# Designing an antibody Fv against a Tetrasphaera ACT domain

The target is an ACT domain-containing protein from Tetrasphaera.

Target sequence: MAGASGVPGASGVSGTPGQARALVVPQAADDATVLEVRADDRLGLLHELGMTFARAGLSVRSAHIATYAGQTLDTFYLTEFGGRLLEPAKVAQVVAMVIDTCDGHPPA

Starting Fv, with each chain numbered sequentially: VH: QVQLQESGPGLVAPSQSLSITCTVSGFSDDGDYFNWVRQPPGKGLEWLGMIILEGNTLYNSALKSRLSISKDNSKSQVFLKMNSLHTDDTARYYCARSYNASLHYWGQGTTLTVSS VL: DIVLTQSPASLSASVGETVTITCRASGNIYNRVAWYQQKQGKSPQLLVYSSSYLADGVPSRFSGSGSGTQYSLKINSLQPEDFGSYYCQHSFYGLRTFGGGTKLEIK

Folding the sequences together gives this model.
């Protein structure tokens, strides 16, 4: 397999921690808004993300969770309560909330 | 090393529009969220809004109807546009990059005066 | 919208004193609080993030604390360079809302 870039120097071992990323995957599903999240994994992160979605007024229809070498690569299938796709303003809010959750320190 | 520098018109008449540019050295569109913050003379800080990786924007609800934030990755620039200016919009305008939900990197700001 | 009420608006203190600045939110903000220092004529500088974590290079005489709706910045043993303005900021709901500020002046 070719073309894989190595881990950027932003890993916690070789440099400053990388900032989390959250991206809407366009047209990935007809009945849900699909959000891809990449972040440094930590204990309780998935729980905090669940609370984040609930506080944003969203339901998680399904999720694909993967962890590799201390990084999480998650895909969330989201709807507003009632099953509707997320409005564009809600998308911006949710992306910001997710990044803040991933990059934040957990409660003591 | 990340540096942020704002540039704008300095003086604008009421009812006209403002456009301020933030030029970012070492620009990257990976995970960089850019914020606009203003500070009227002798007063506190007021967050205006931000632009995230995909170009989506989130605004201060009190000002949302007058604001537009955009970016041009090819020029390493972030833009603030504000319509229907009032004298109360006189302020120093900052761009800032967030990390950990906090504003880690600030430009020096540019002053806008709105006067007849 | 969650409103931040910062108090006091101004504060006079002497070098060597300990001061506390308070930030109250109109609803739970779940430790999503930052504190900034701004010296006259300068851009703001981050002091504390996530309620209690010091930013790099910030002296240990600064500390943040709080939970729920009430948060504080404490400055132990004030130094001459600590005089200026201080702002709290919440980041809940993806926002970056500031408190009204506290001007800390030399007595």
């Amino acid at each position: 397999m070719a073309g894989a870039s190595g881990v950027p120097g932003a890993s916690g071992v070789s440099g400053t921690p990388g900032q989390a990323r959250a991206l809407v995957v366009p047209q990935a599903a007809d009945d849900a808004t699909v959000l891809e999240v990449r972040a440094d994994d930590r204990l309780g992160l998935l729980h905090e993300l669940g609370m984040t979605f609930a506080r944003a007024g969203l339901s998680v229809r399904s999720a694909h969770i993967a962890t590799y070498a201390g990084q999480t690569l998650d895909t969330f299938y989201l709807t507003e309560f009632g099953g509707r796709l997320l409005e564009p303003a809600k998308v911006a809010q949710v992306v910001a909330m997710v990044i803040d959750t991933c990059d934040g320190h957990p409660p003591a | 090393q990340v540096q942020l520098q704002e540039s704008g018109p300095g003086l604008v008449a009421p009812s006209q529009s403002l456009s301020i540019t933030c030029t970012v050295s070492g620009f990257s569109d990976d995970g960089d969220y850019f914020n606009w913050v203003r500070q009227p003379p002798g007063k506190g800080l007021e967050w205006l809004g931000m632009i995230i990786l995909e170009g989506n924007t989130l605004y201060n609800s009190a000002l949302k109807s007058r604001l537009s934030i955009s970016k041009d990755n090819s020029k390493s620039q972030v833009f603030l546009k504000m319509n229907s200016l009032h004298t109360d919009d006189t302020a120093r305008y900052y761009c800032a990059r967030s990390y950990n939900a906090s504003l880690h990197y600030w430009g020096q700001g540019t002053t806008l005066t709105v006067s007849s | 919208d969650i409103v931040l009420t910062q108090s006091p608006a101004s504060l006079s203190a002497s070098v060597g004193e300990t001061v506390t600045i308070t930030c109250r939110a109109s609803g739970n903000i779940y430790n999503r609080v930052a504190w900034y220092q701004q010296k006259q004529g300068k851009s703001p500088q981050l002091l504390v993030y996530s309620s209690s974590y010091l930013a790099d290079g910030v002296p240990s005489r600064f500390s943040g604390s709080g939970s729920g709706t009430q948060y504080s910045l404490k400055i132990n043993s004030l130094q001459p360079e600590d005089f200026g303005s201080y702002y709290c900021q919440h980041s809940f709901y993806g926002l970056r809302t500031f408190g009204g500020g506290t001007k800390l002046e030399i007595k």

Every structure and effect described here is a prediction, and none rests on a binding measurement.

## Variant 1

Light S91V changes a CDR-L3 serine that grazes target D100. The variant looks like a worse predicted binder than the starting design, which remains the template. Valine also only grazes D100, but the pose moves: light S50 gains a hydrogen bond to the target G104 backbone, while light R32 loses its bond to target T101. A branched, nonpolar group may sit poorly beside the aspartate.

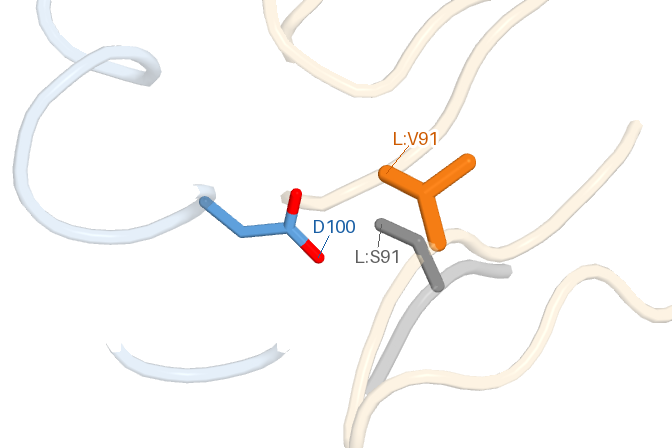
Light S91V near target D100, with the old side chain gray, the new one orange and target residues blue. These views use one predicted model apiece and draw its polar contacts as dashes; some don't hold up in repeat predictions, and the text doesn't count them.

## Variant 2

Three light-chain changes come together: Y53Q, S91K and G94L. Y53 rests against target H105, S91 grazes target D100, and G94 brushes target A96, M97 and D100. The predicted binding outlook is strongly negative, and the template stays. No reliable pose emerges. Leucine may crowd the target helix where glycine fits, but any of the changes could be responsible.

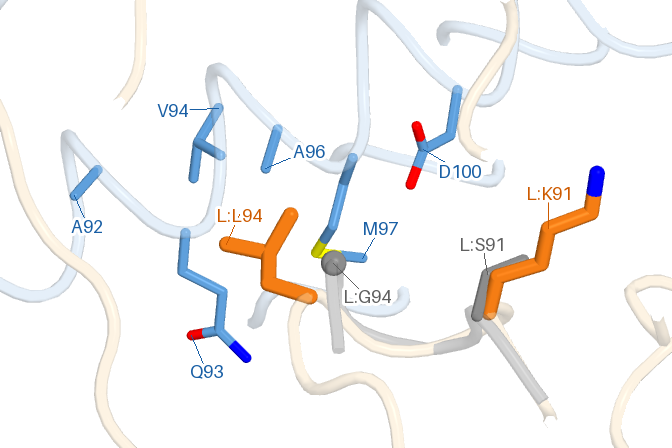
Light G94L and S91K overlaid on the template's pose, near target A96, M97 and D100.

## Variant 3

Heavy E54R replaces a CDR-H2 glutamate that lies against target L23 and V24 and hydrogen-bonds to the V24 backbone. With this change, computed binding comes out weaker, so the template is kept. In a shifted pose, heavy Y99 reaches target P17, but the arginine keeps only the L23 contact and approaches target R21. Charge repulsion and the lost hydrogen bond are the likely costs.

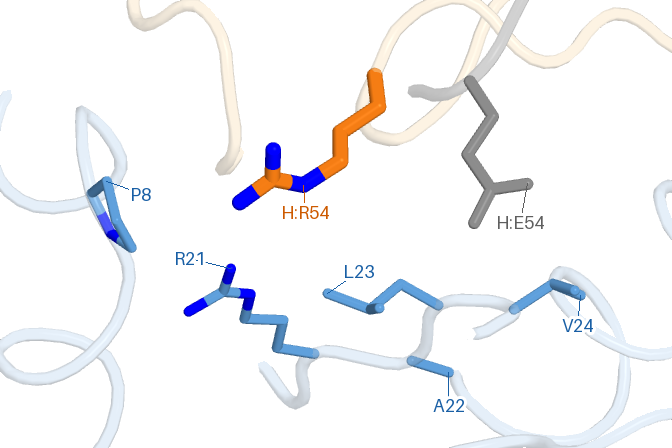
Heavy E54R beside target R21, L23 and V24.

## Variant 4

Heavy I52L is combined with light S50A and G94D. Heavy I52 sits on target V95, light S50 meets target H105, and light G94 skims target A96, M97 and D100. Predicted binding suffers badly, and all three changes are dropped. The complex cannot be placed with confidence. An aspartate at light 94 might repel target D100, though its effect cannot be separated from the others.

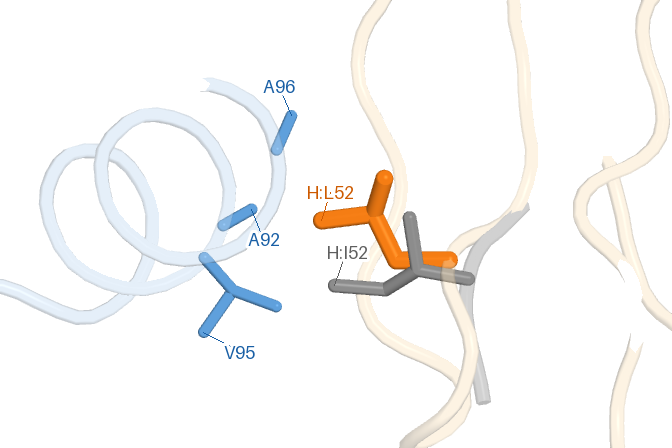
Heavy I52L overlaid on the template's pose, near target A92, V95 and A96.

## Variant 5

Heavy N100R alters a CDR-H3 asparagine that touches target D103. Modelled binding is enhanced, and this variant becomes the template. The arginine lies against target P106 and P107, and light Y49 also picks up P106. No new salt bridge appears, so the benefit plausibly comes from a longer side chain reaching the target's proline-rich tail.

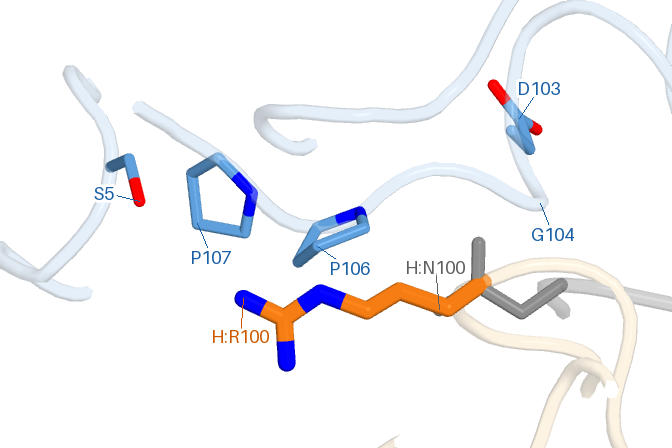
Heavy N100R with target D103, P106 and P107.

## Variant 6

Light S91R replaces the serine at the edge of target D100. The variant looks like neither a better nor a worse predicted binder than the template and is not adopted. Arginine packs against D100 and forms a salt bridge with it, while heavy A101 gains contact with target D103. Light R96 already pairs with D100 in the starting design, so a second positive partner may add little.

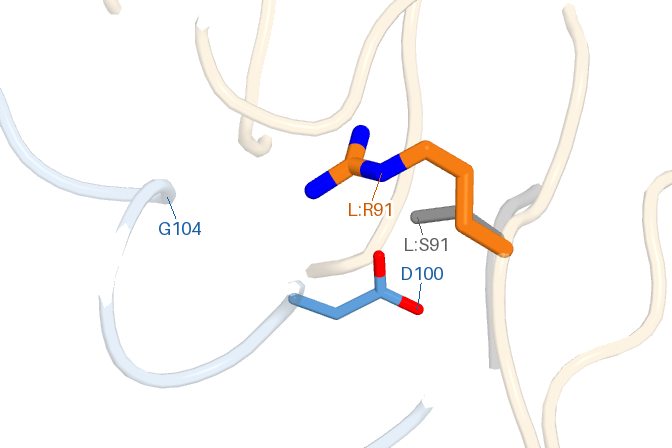
Light S91R near target D100 and G104.

## Variant 7

Light Y93G removes a CDR-L3 ring that covers target M97, at a position whose backbone hydrogen-bonds to target Q93. The predicted binding outlook is positive, making this the new template. The backbone bond survives, while the M97 contact goes, as does that between light Y49 and target P106. These losses do not explain the gain; glycine may let the loop settle more comfortably.

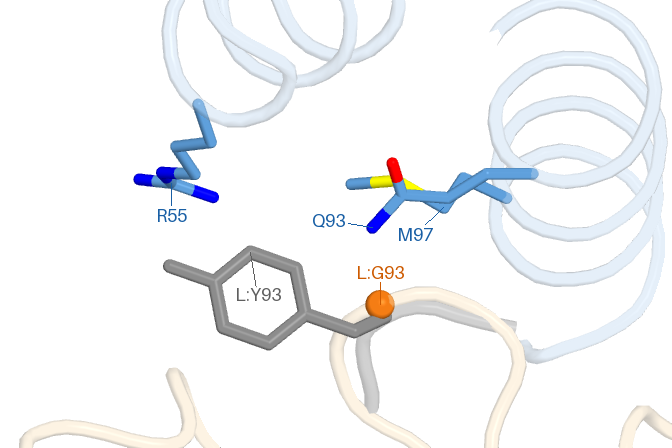
Light Y93G with target R55, Q93 and M97.

## Variant 8

Light Y53F takes the hydroxyl off a CDR-L2 tyrosine that now rests on target P106. Computed binding comes out about equal to that of the template, which keeps its tyrosine. Phenylalanine makes the same contact, suggesting that the ring does the work against proline.

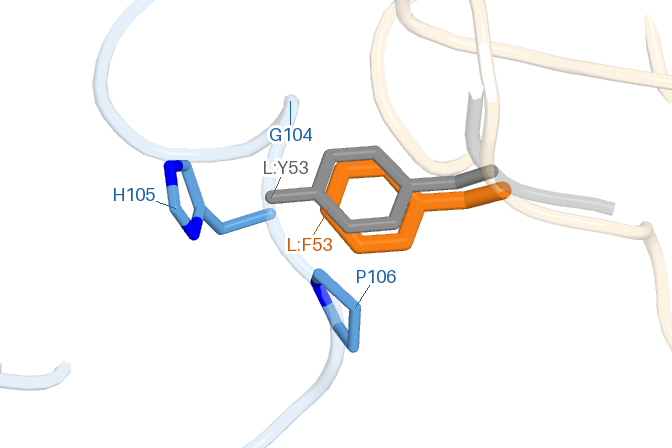
Light Y53F beside target H105 and P106.

## Variant 9

Heavy Y99E changes a CDR-H3 tyrosine with no consistent target contact in the template. Predicted binding suffers, and the tyrosine stays. Glutamate finds no steady partner either, but the pose moves and heavy G31 loses its backbone hydrogen bond to target Q19. The effect seems indirect, perhaps through the shape or charge of the loop.

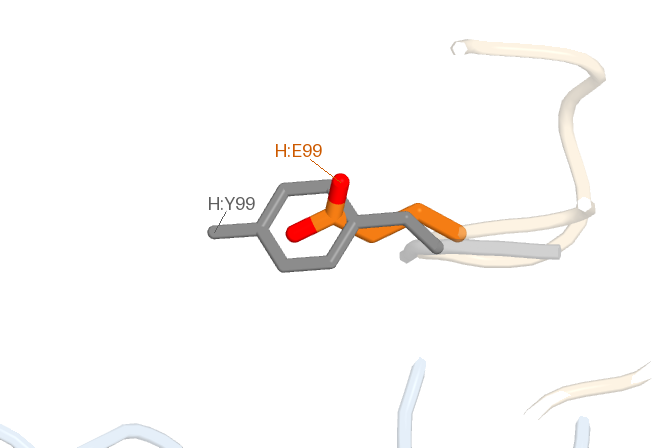
Heavy Y99E, with no target residue near enough to be drawn.

## Variant 10

Heavy Y33L and E54Q come with light R32Y. Heavy Y33 touches target I99 and hydrogen-bonds to target D100, and heavy E54 now touches only target L23. Light R32 hydrogen-bonds to target T101 but lies near the similarly charged target R55. Modelled binding is enhanced, and all three changes enter the template.

In the shifted pose, heavy L33 packs against target A96 and I99, and heavy Q54 contacts target L23 and V24, restoring the bond to the V24 backbone. Light Y32 keeps the T101 bond and leans on target D100. Heavy I52 gains target A92, while heavy N56 gains target V91 and a bond to the target P88 backbone. Heavy G31 lets go of target Q19, and heavy R100 of target P107. Closer nonpolar packing and relief of charge repulsion may both help, but no single change can be credited.

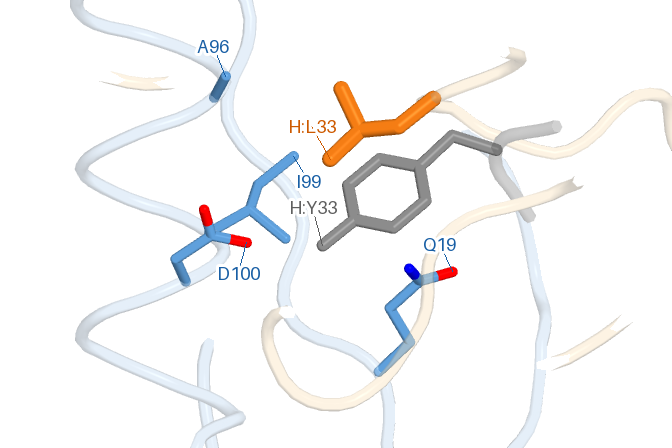
Heavy Y33L with target A96, I99 and D100.

## Variant 11

Heavy N56D alters a CDR-H2 asparagine that lies against target P88, V91 and A92 and hydrogen-bonds to the P88 backbone. The variant looks like an equivalent predicted binder, so the template stands. Aspartate keeps the packing but loses the bond, as expected without an amide donor. Shape may matter more here than that bond.

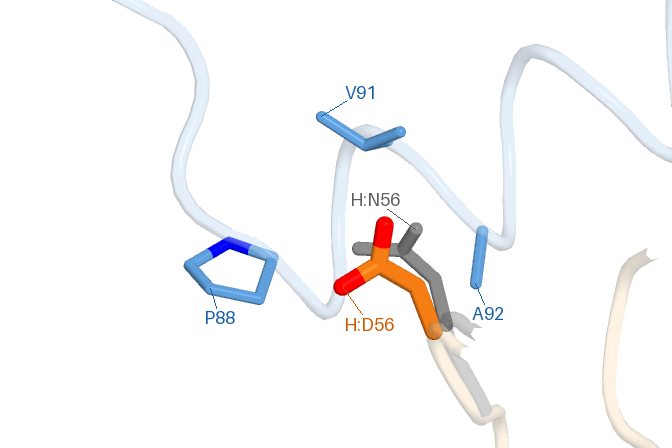
Heavy N56D against target P88, V91 and A92.

## Variant 12

Heavy S98W and R100K are joined by light Y30W. The backbones of heavy S98 and R100 hydrogen-bond to target Q19 and D103 respectively, and light Y30 rests on target R55. The predicted binding outlook is neutral, and none of the changes is kept.

The pose rearranges: heavy W98 bonds to target D100, heavy K100 meets target G18, and light W30 stays on R55. Heavy D29 gains a salt bridge to target R21, and heavy L53 packs against target L23. Heavy Y99, heavy A101 and light Y32 lose their links to target D103, D100 and T101 respectively. Gains and losses appear to cancel.

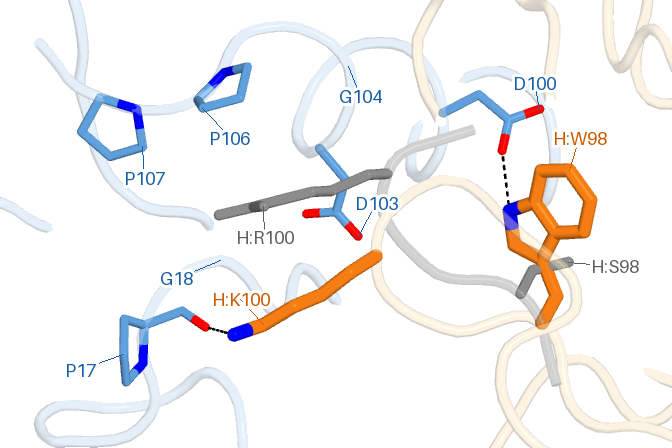
Heavy R100K and S98W among target G18, D100 and D103.

## Variant 13

Heavy L53I changes a CDR-H2 leucine that only brushes target L23. Computed binding comes out level with the template, which is retained. Isoleucine makes equally slight contact, so moving the branch point probably matters little at this edge of the interface.

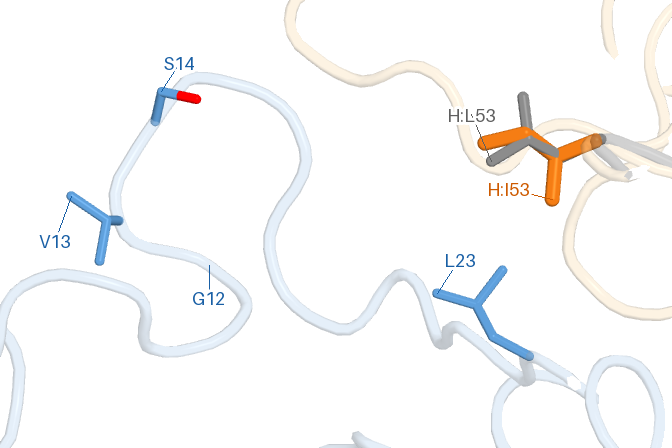
Heavy L53I near target S14 and L23.

## Variant 14

Heavy I52M and N56Y accompany light R96D. Heavy I52 packs against target A92 and V95, heavy N56 engages target P88, V91 and A92, and light R96 forms a salt bridge with target D100. Predicted binding suffers severely, and the template is unchanged. No dependable pose is found. The charge reversal likely turns attraction to D100 into repulsion, though the heavy-chain changes could also crowd the helix.

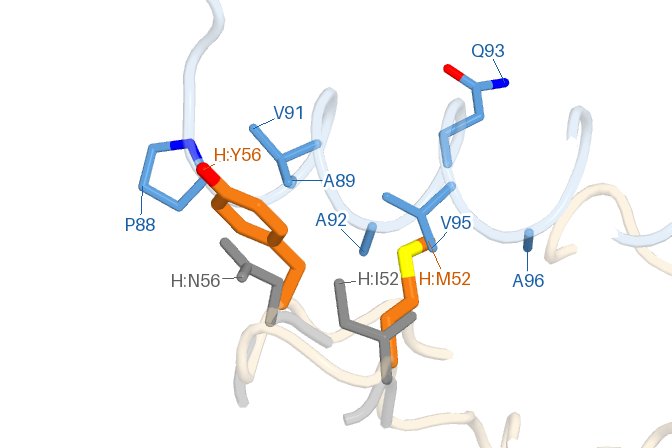
Heavy I52M and N56Y overlaid on the template's pose, near target P88, V91, A92 and V95.

## Variant 15

Heavy L53V shortens the leucine at the fringe of target L23. Modelled binding is preserved but not improved, so leucine stays. Valine likewise only skims L23. Together with the isoleucine result, this suggests that the position accepts aliphatic side chains of differing shape.

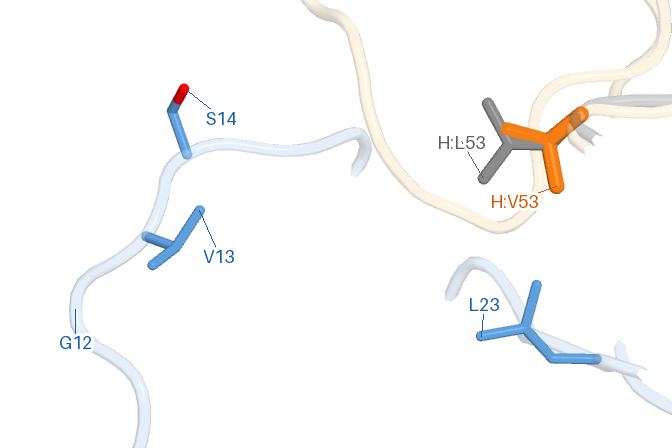
Heavy L53V near target S14 and L23.

## Variant 16

Light Y30E replaces the CDR-L1 ring lying on target R55. The variant looks like neither a better nor a worse predicted binder, and the template is kept. Glutamate forms a salt bridge with R55, but light Y32 loses its bond to target T101 and light Y49 leaves target G104. The new ion pair may merely offset these losses.

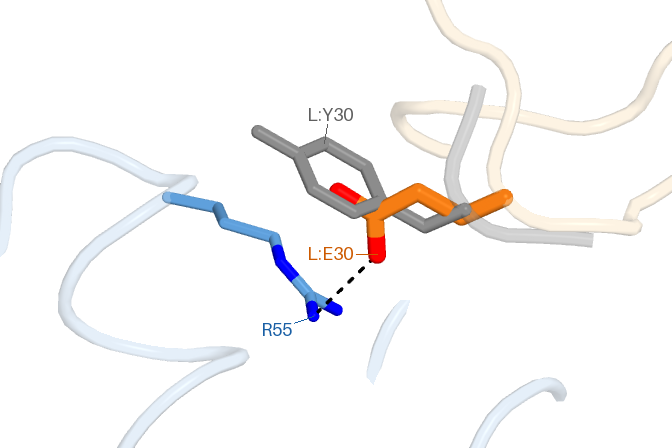
Light Y30E beside target R55.

## What the target favors

The best design is variant 10, which carries heavy Y33L, E54Q and N100R with light R32Y and Y93G. It has a confidently modelled interface and is predicted to bind far better than the starting Fv.

Final sequence: VH: QVQLQESGPGLVAPSQSLSITCTVSGFSDDGDLFNWVRQPPGKGLEWLGMIILQGNTLYNSALKSRLSISKDNSKSQVFLKMNSLHTDDTARYYCARSYRASLHYWGQGTTLTVSS VL: DIVLTQSPASLSASVGETVTITCRASGNIYNYVAWYQQKQGKSPQLLVYSSSYLADGVPSRFSGSGSGTQYSLKINSLQPEDFGSYYCQHSFGGLRTFGGGTKLEIK

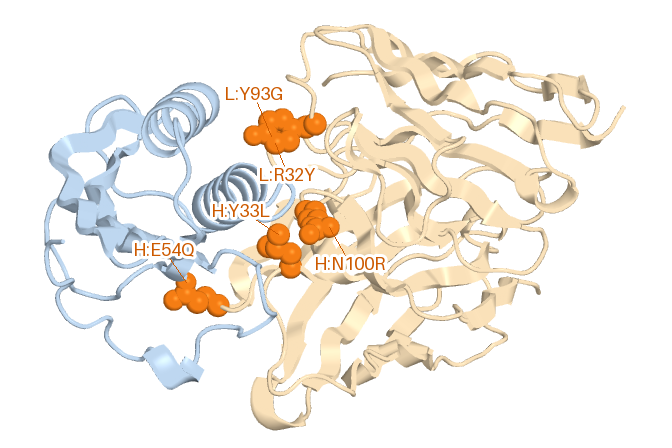
The final complex, with the target pale blue, the binder pale orange and side chains that differ from the start as orange spheres.

The predictions favor aliphatic side chains at heavy 33 and 52 against the target helix at A92, V95, A96 and I99, with a compact polar residue at heavy 56. On the target strand, glutamine at heavy 54 suits L23 and the V24 backbone. Target D100 is met by arginine at light 96 and tyrosine at light 32, which also bonds to target T101.

They also favor glycine at light 93, arginine at heavy 100, and rings at light 49 and 53 against target P106. Heavy R97, S98 and Y99 hold the target loop around Q19, while light Y30 and F92 cover target R55. Extra salt bridges from light 30 or 91 bring no predicted gain.

The models disfavor arginine at heavy 54, glutamate at heavy 99 and valine at light 91. Replacing light G94, heavy I52 or light R96 also looks risky, although those changes appear only in combinations.